A glycine, with no side chain to offer, interrupts a row of branched hydrophobic residues along a long helix of the target, a methyl-accepting chemotaxis protein from Cyanophyceae. The starting design is a 92-residue minibinder that lays two helices along this row.

Target sequence: MNRHAQTGSAQSNSTPEKKESLAQDARISRLESIVGQIGEAVLATTKTIDCLADRIDALTIQVQHQGHQVQQQGYQLFALSDAVQTLAETQSCSLEQLGQLTETLQHLAAAIEADQKTDP

Starting design: SEEAIRAQLEAYLALPKASKFIEPVEPMIAIARALKAIVGEMGESGSADPKKLESLEERLTDIIELLEEGIANVKEKMEKLTEALEEAEANS

The predicted pose of the binder on its target:
Amino acid sequence: MNRHAQTGSAQSNSTPEKKESLAQDARISRLESIVGQIGEAVLATTKTIDCLADRIDALTIQVQHQGHQVQQQGYQLFALSDAVQTLAETQSCSLEQLGQLTETLQHLAAAIEADQKTDP
Amino acid sequence: SEEAIRAQLEAYLALPKASKFIEPVEPMIAIARALKAIVGEMGESGSADPKKLESLEERLTDIIELLEEGIANVKEKMEKLTEALEEAEANS
Repeated sequence: MNRHAQTGSAQSNSTPEKKESLAQDARISRLESIVGQIGEAVLATTKTIDCLADRIDALTIQVQHQGHQVQQQGYQLFALSDAVQTLAETQSCSLEQLGQLTETLQHLAAAIEADQKTDP
Repeated sequence: SEEAIRAQLEAYLALPKASKFIEPVEPMIAIARALKAIVGEMGESGSADPKKLESLEERLTDIIELLEEGIANVKEKMEKLTEALEEAEANS
């Protein structure tokens, strides 16, 4: 039985419908914060992904022009390898944030399900 | 020549690096879809603020589309690089 606030606070200013509405507002506010954090991480991730696509495309052009540009390709390939490593580190950080948010959402979903089962 | 072989080798090594780099984006999409489903269920339960739920659902849809488009673009470029490598081998 989820009776904590509902049975003790009773009759002054609370009804079951108002308490459920306030609980939903709190969950919405938490979701707004989580989605904001995901949005920022995704923005950085998509810019990184787009940069990777551009770098791969440049490498394709270099392969097609082999024989004319081999020495220049050597220097460009060193720069590309460093850029790819930096992008991988950035994406790894974004995924750690999303993993933490997934765990939080799993707990929130369980709490929502528990409230629905115990609601009188 | 050696220079051509080095360019092809670097390109050949870049493909698995790129694939490994984008591999974690699929779970990110799954998370965003799960969040969108949760927001949808909250809207059906008669939430106190349907405008905020609609805004959240729209933001999550935008996130999913951005990630899906990014993955598709990288995969397209990887396919083109693979084709260029295959052509280079056939001509050598």

The glycine is target G39, flanked by V35, I38 and V42. Each design mutates the current lead, initially the starting binder, and is compared with it. All structures and effects on binding are a prediction model's estimates, and none has been measured.

## Design 1: P24R

Binder P24, in the first helix, rests against target L95. The arginine variant is a better predicted binder and becomes the current lead. R24 finds no steady partner, but binder M28 gains target A41 and V42 and binder L67 gains T45, while binder I63 loses G39. Removing a proline may let the helix settle differently.

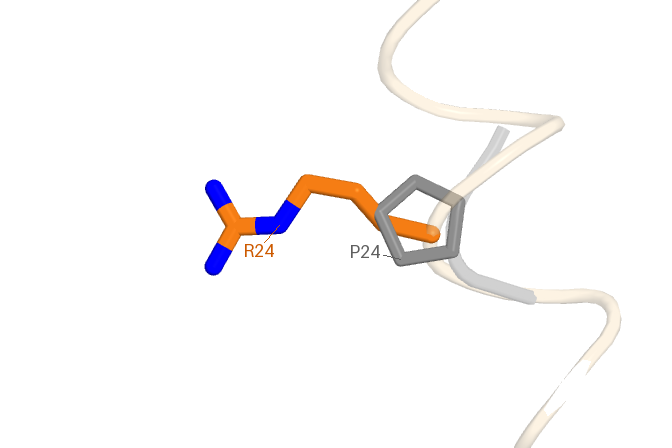
P24R, with no target residue near enough to draw; in close-ups the old side chain is gray, the new one orange and target residues blue. Here and below, any dashes link polar atoms that lie close in one sampled model; the description keeps to bonds found in a majority of the models.

## Design 2: N73Q

In the second helix, binder N73 grazes target A53. Predicted binding is unchanged with glutamine. The longer side chain does reach A53 properly, but this small contact apparently adds little.

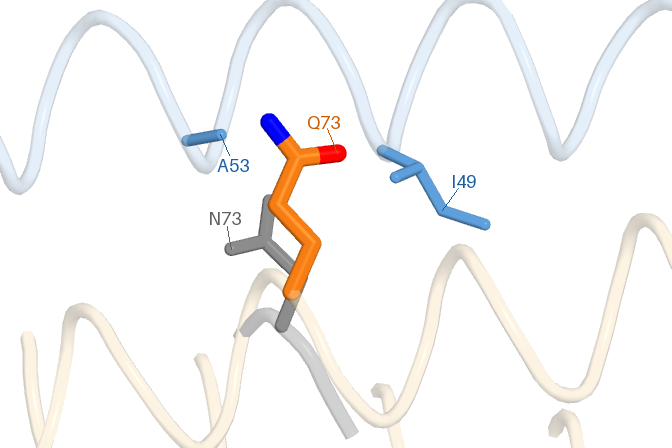
N73Q beside target I49 and A53.

## Design 3: E3Q

Binder E3, near the N-terminus, only brushes target Q66. The mutant scores level with the current lead. Q3 is just as peripheral, so the charge here seems unimportant.

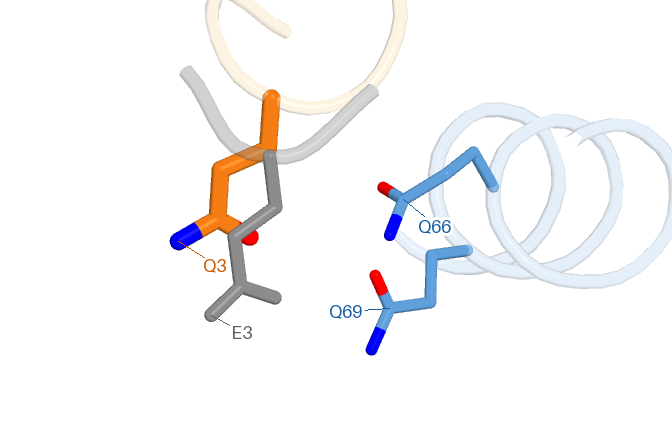
E3Q with target Q66 and Q69.

## Design 4: V74W

Binder V74 sits in the second helix against target L52 and A53. Tryptophan is expected to reduce affinity. W74 keeps L52 and trades A53 for I56, while contacts shift far away, with binder M28 losing target A41 and V42. The bulky ring probably nudges the whole binder out of its fit.

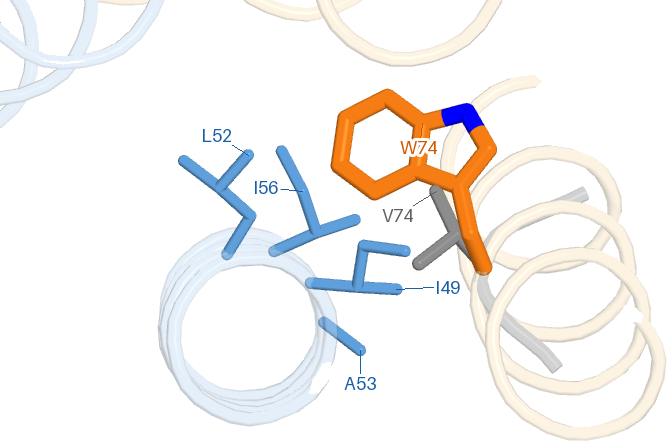
V74W among target I49, L52, A53 and I56.

## Design 5: A7W

Binder A7, early in the first helix, lies at the fringe of target V63 and Q66. The mutation is computed to be neutral. W7 lies against target L59 and Q62, so there is room for a ring here, though no evident reward.

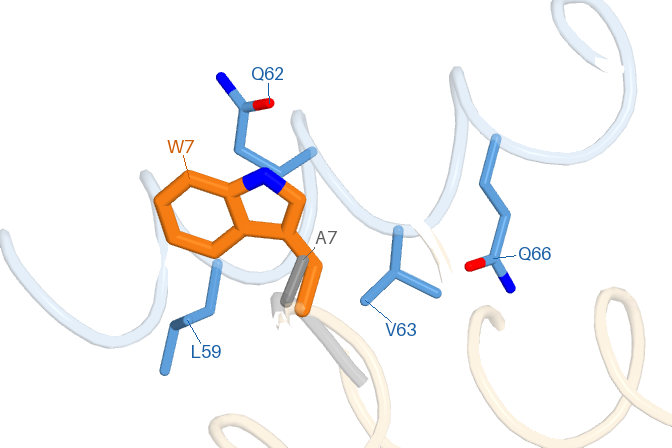
A7W near target L59, Q62, V63 and Q66.

## Design 6: A4G, F21V, D49E

In the binder's first helix, A4 contacts target Q66 and F21 covers T48, I49 and L52; binder loop residue D49 skims target I28. Together the mutations leave predicted binding about the same. G4 nearly loses Q66, and V21 keeps only L52, though binder V25 picks up I49. E49 reaches I28 but approaches the like-charged target D25. Gains and losses may cancel.

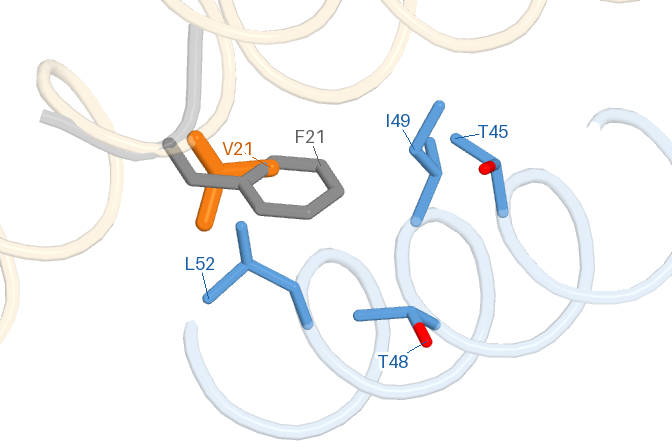
F21V with target T45, T48, I49 and L52.

## Design 7: L56D

Binder L56, in the second helix, nestles among target L31, E32 and V35. Aspartate makes a far poorer predicted binder, and the model cannot place it on the target with confidence. Burying a carboxylate against hydrophobic residues, next to the negative E32, is the likely cost.

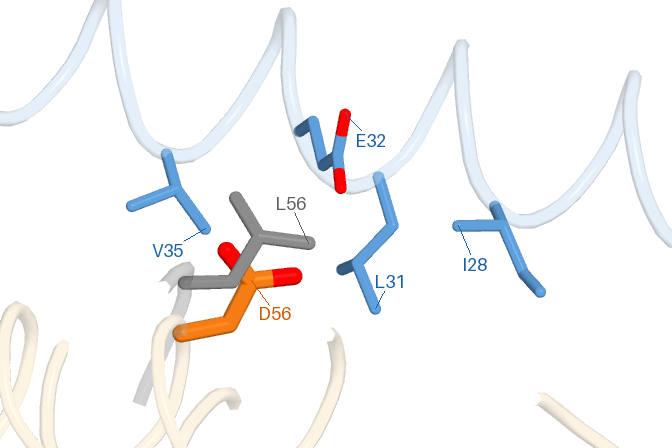
L56D with target I28, L31, E32 and V35.

## Design 8: F21Y, L81K, A84G

Binder F21 covers target T48, I49 and L52. Late in the second helix, binder L81 meets target I56, L59 and T60, and binder A84 meets V63. This design scores far below the current lead, with no reliable binding arrangement. Lysine brings charge to a hydrophobic patch, glycine can weaken a helix and tyrosine adds a hydroxyl; any of these could contribute.

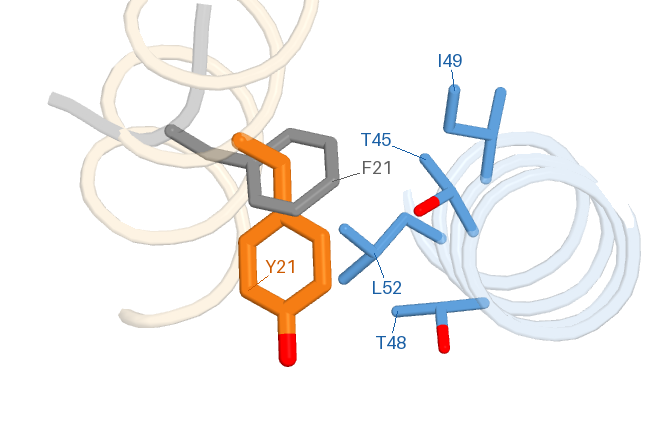
F21Y with target T45, T48, I49 and L52.

## Design 9: F21L, M28T, R59K

Binder F21 again starts on target T48, I49 and L52, while binder M28 contacts A41 and V42 and binder R59 leans on V35. Predicted binding is weaker. L21 exchanges T48 for target L95, T28 leaves its hydrophobic partners to hydrogen-bond with target T102, and K59 keeps V35. Lost packing at binder position 28 is a plausible cause, but it is not isolated.

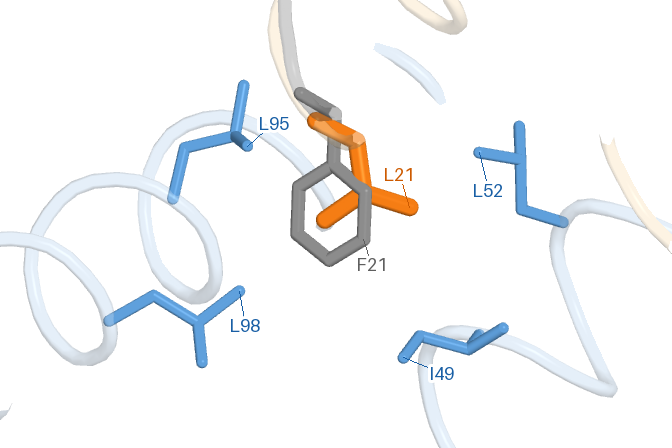
F21L with target I49, L52, L95 and L98.

## Design 10: L85I

Near the end of the second helix, binder L85 touches target V63. Isoleucine makes no real difference to predicted affinity. I85 hardly reaches V63, suggesting that this edge contact carries little weight.

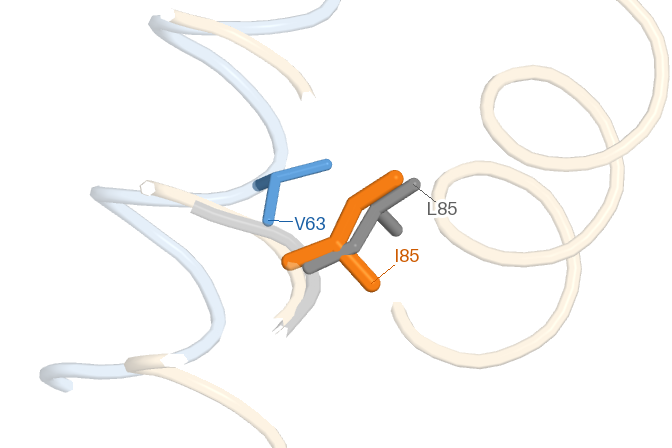
L85I beside target V63.

## Design 11: K52R

Binder K52, at the start of the second helix, lies against target I28 and E32. Arginine is expected to enhance affinity, and this design becomes the current lead. R52 keeps I28, forms salt bridges with target D25 and E32, and hydrogen-bonds to S29. Its broad guanidinium group likely spans this acidic patch better than lysine's single amine.

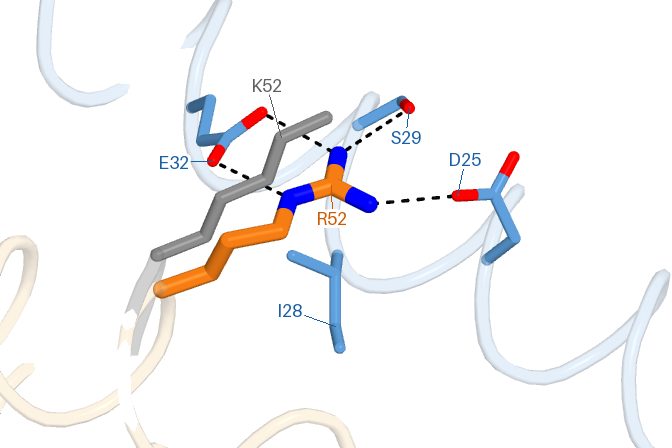
K52R with target D25, I28, S29 and E32.

## Design 12: L66V

Binder L66, midway along the second helix, contacts target T46. The valine variant is neither a better nor a poorer predicted binder. V66 still reaches T46, so the shorter side chain seems sufficient.

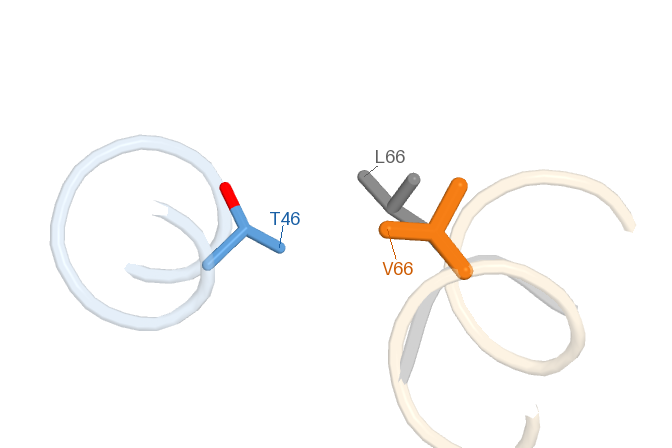
L66V beside target T46.

## Design 13: L35N, I63F, N73D

Binder L35, in the first helix, only skims target L31, I34 and I38. In the second helix, binder I63 contacts target I38 and V42, and binder N73 grazes A53. The combination is computed to be favorable, and all three mutations enter the current lead.

N35 and D73 remain marginal, whereas F63 adds target G39 to I38 and V42. Elsewhere, binder I31 gains target I38, binder I38 gains target L31, and binder A48 makes a backbone hydrogen bond to Q24. The ring may fill the hollow at the glycine, although no single mutation can be credited.

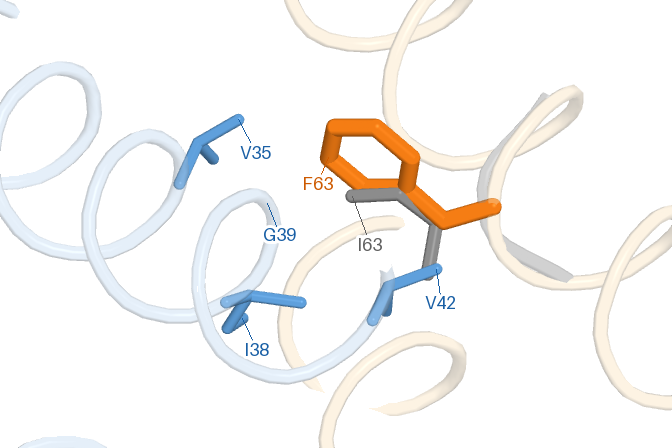
I63F with target V35, I38, G39 and V42.

## Design 14: A34H

Binder A34, in the first helix, has no lasting contact with the target. Histidine scores on a par with it. H34 finds no partner either, which fits a position outside the interface.

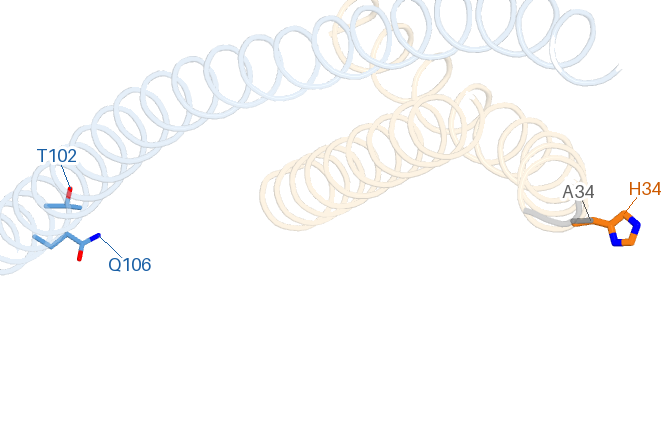
A34H with target T102 and Q106.

## Design 15: Q8Y, M28L, K80L

Binder Q8 and K80 just brush target V63 and T60, respectively, while binder M28 contacts A41, V42 and T45. Predicted binding holds steady. Y8 settles on V63 and Q66, binder A4 gains a backbone hydrogen bond to Q66, and L80 stays marginal. L28 loses T45 but keeps A41 and V42, perhaps the packing that matters most there.

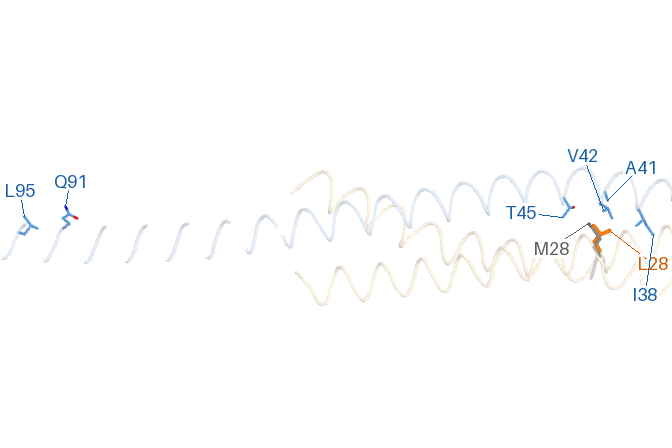
M28L with target I38, A41, V42, T45, Q91 and L95.

## Design 16: Q8A

Binder Q8, in the first helix, makes only glancing contact with target V63. Trimming it to alanine is computed to be neutral. A8 grazes the same residue, so the amide appears dispensable.

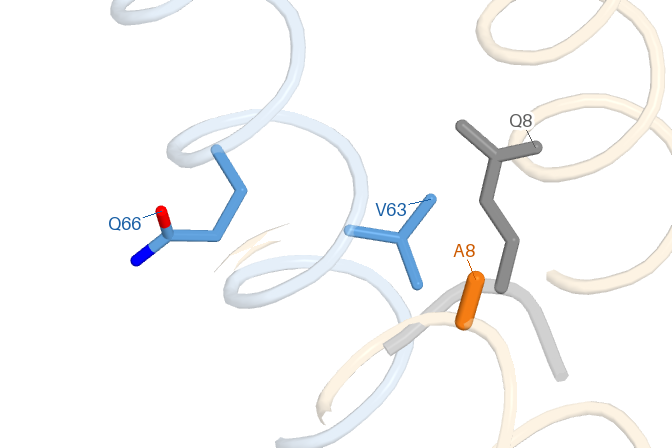
Q8A near target V63 and Q66.

## Design 17: R24K

Binder R24 has no regular partner on the target. With lysine, expected affinity is much the same. K24 is equally unengaged, though binder M42 loses target I28. This fits the idea that design 1 owed more to losing proline than to arginine specifically.

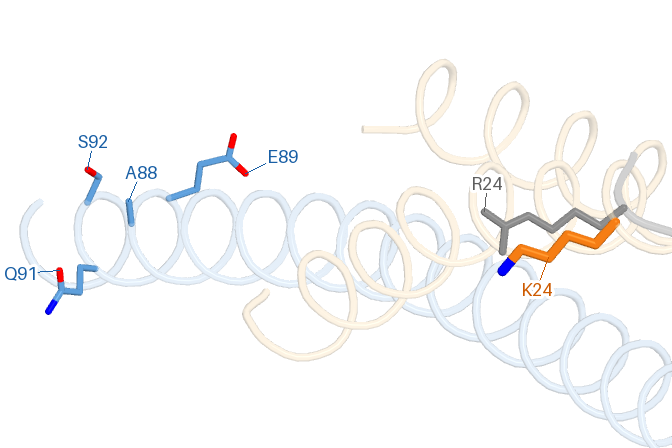
R24K with target A88, E89, Q91 and S92.

## Design 18: K17S, M28F, R52W

Binder K17 has no steady target contact, binder M28 lies on target A41, V42 and T45, and binder R52 engages D25, I28, S29 and E32. Predicted binding is far weaker, and no dependable complex emerges. Tryptophan cannot make arginine's salt bridges, and a rigid ring at position 28 may crowd the target, but the effects cannot be separated.

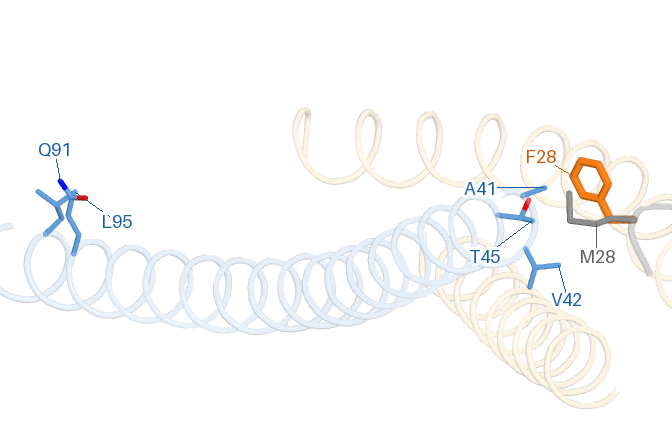
M28F with target A41, V42, T45, Q91 and L95.

## Design 19: A7G

Binder A7 now rests on target Q62. The glycine variant scores about even with the current lead. G7 merely skirts target Q62, V63 and Q66. With tryptophan also neutral earlier, size seems to matter little here.

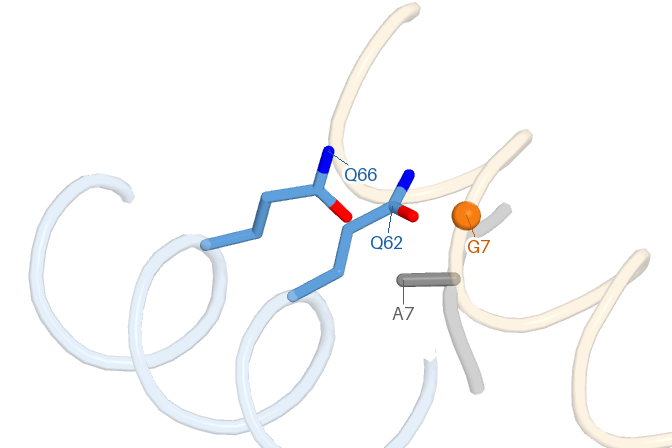
A7G near target Q62 and Q66.

## What the target wants

The overall best is design 13, carrying P24R, K52R, L35N, I63F and N73D. It is a far better predicted binder than the start, with a confidently modelled interface.

Final design: SEEAIRAQLEAYLALPKASKFIERVEPMIAIARANKAIVGEMGESGSADPKRLESLEERLTDFIELLEEGIADVKEKMEKLTEALEEAEANS

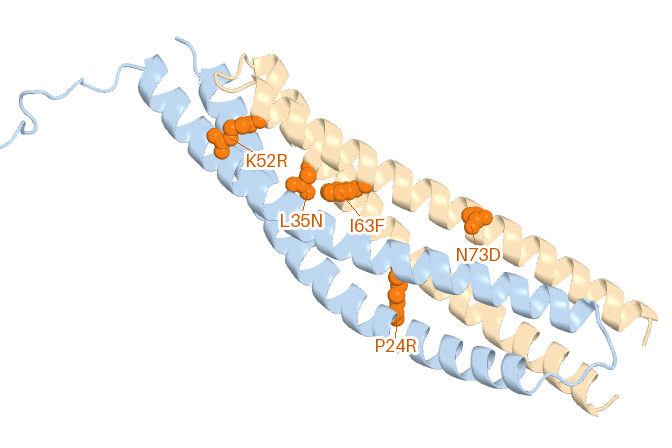
The final complex, with the target pale blue, the binder pale orange and side chains that differ from the start as orange spheres.

The predictions favor a long hydrophobic seam with charged contacts alongside. At one end, binder position 52 suits arginine, which links target D25, S29 and E32. Next, binder L56 supplies nonpolar packing on target L31 and V35. In the middle, binder F63 covers target I38, G39 and V42, though its benefit appears only with other mutations, and binder position 28 accepts methionine or leucine against A41 and V42.

Farther along, binder F21 and the compact V74 meet target L52, and binder L81 covers I56 and L59. Binder K77 forms a salt bridge with target D57, a contact never tested by mutation. Binder positions 3, 7, 8, 34 and 85 tolerate the changes tried, with no predicted gain.

The predictions argue against aspartate at binder position 56, tryptophan at 74 and proline at 24. Less certainly, since these come from combined mutations, they discourage threonine or phenylalanine at 28, tryptophan at 52 and lysine at 81.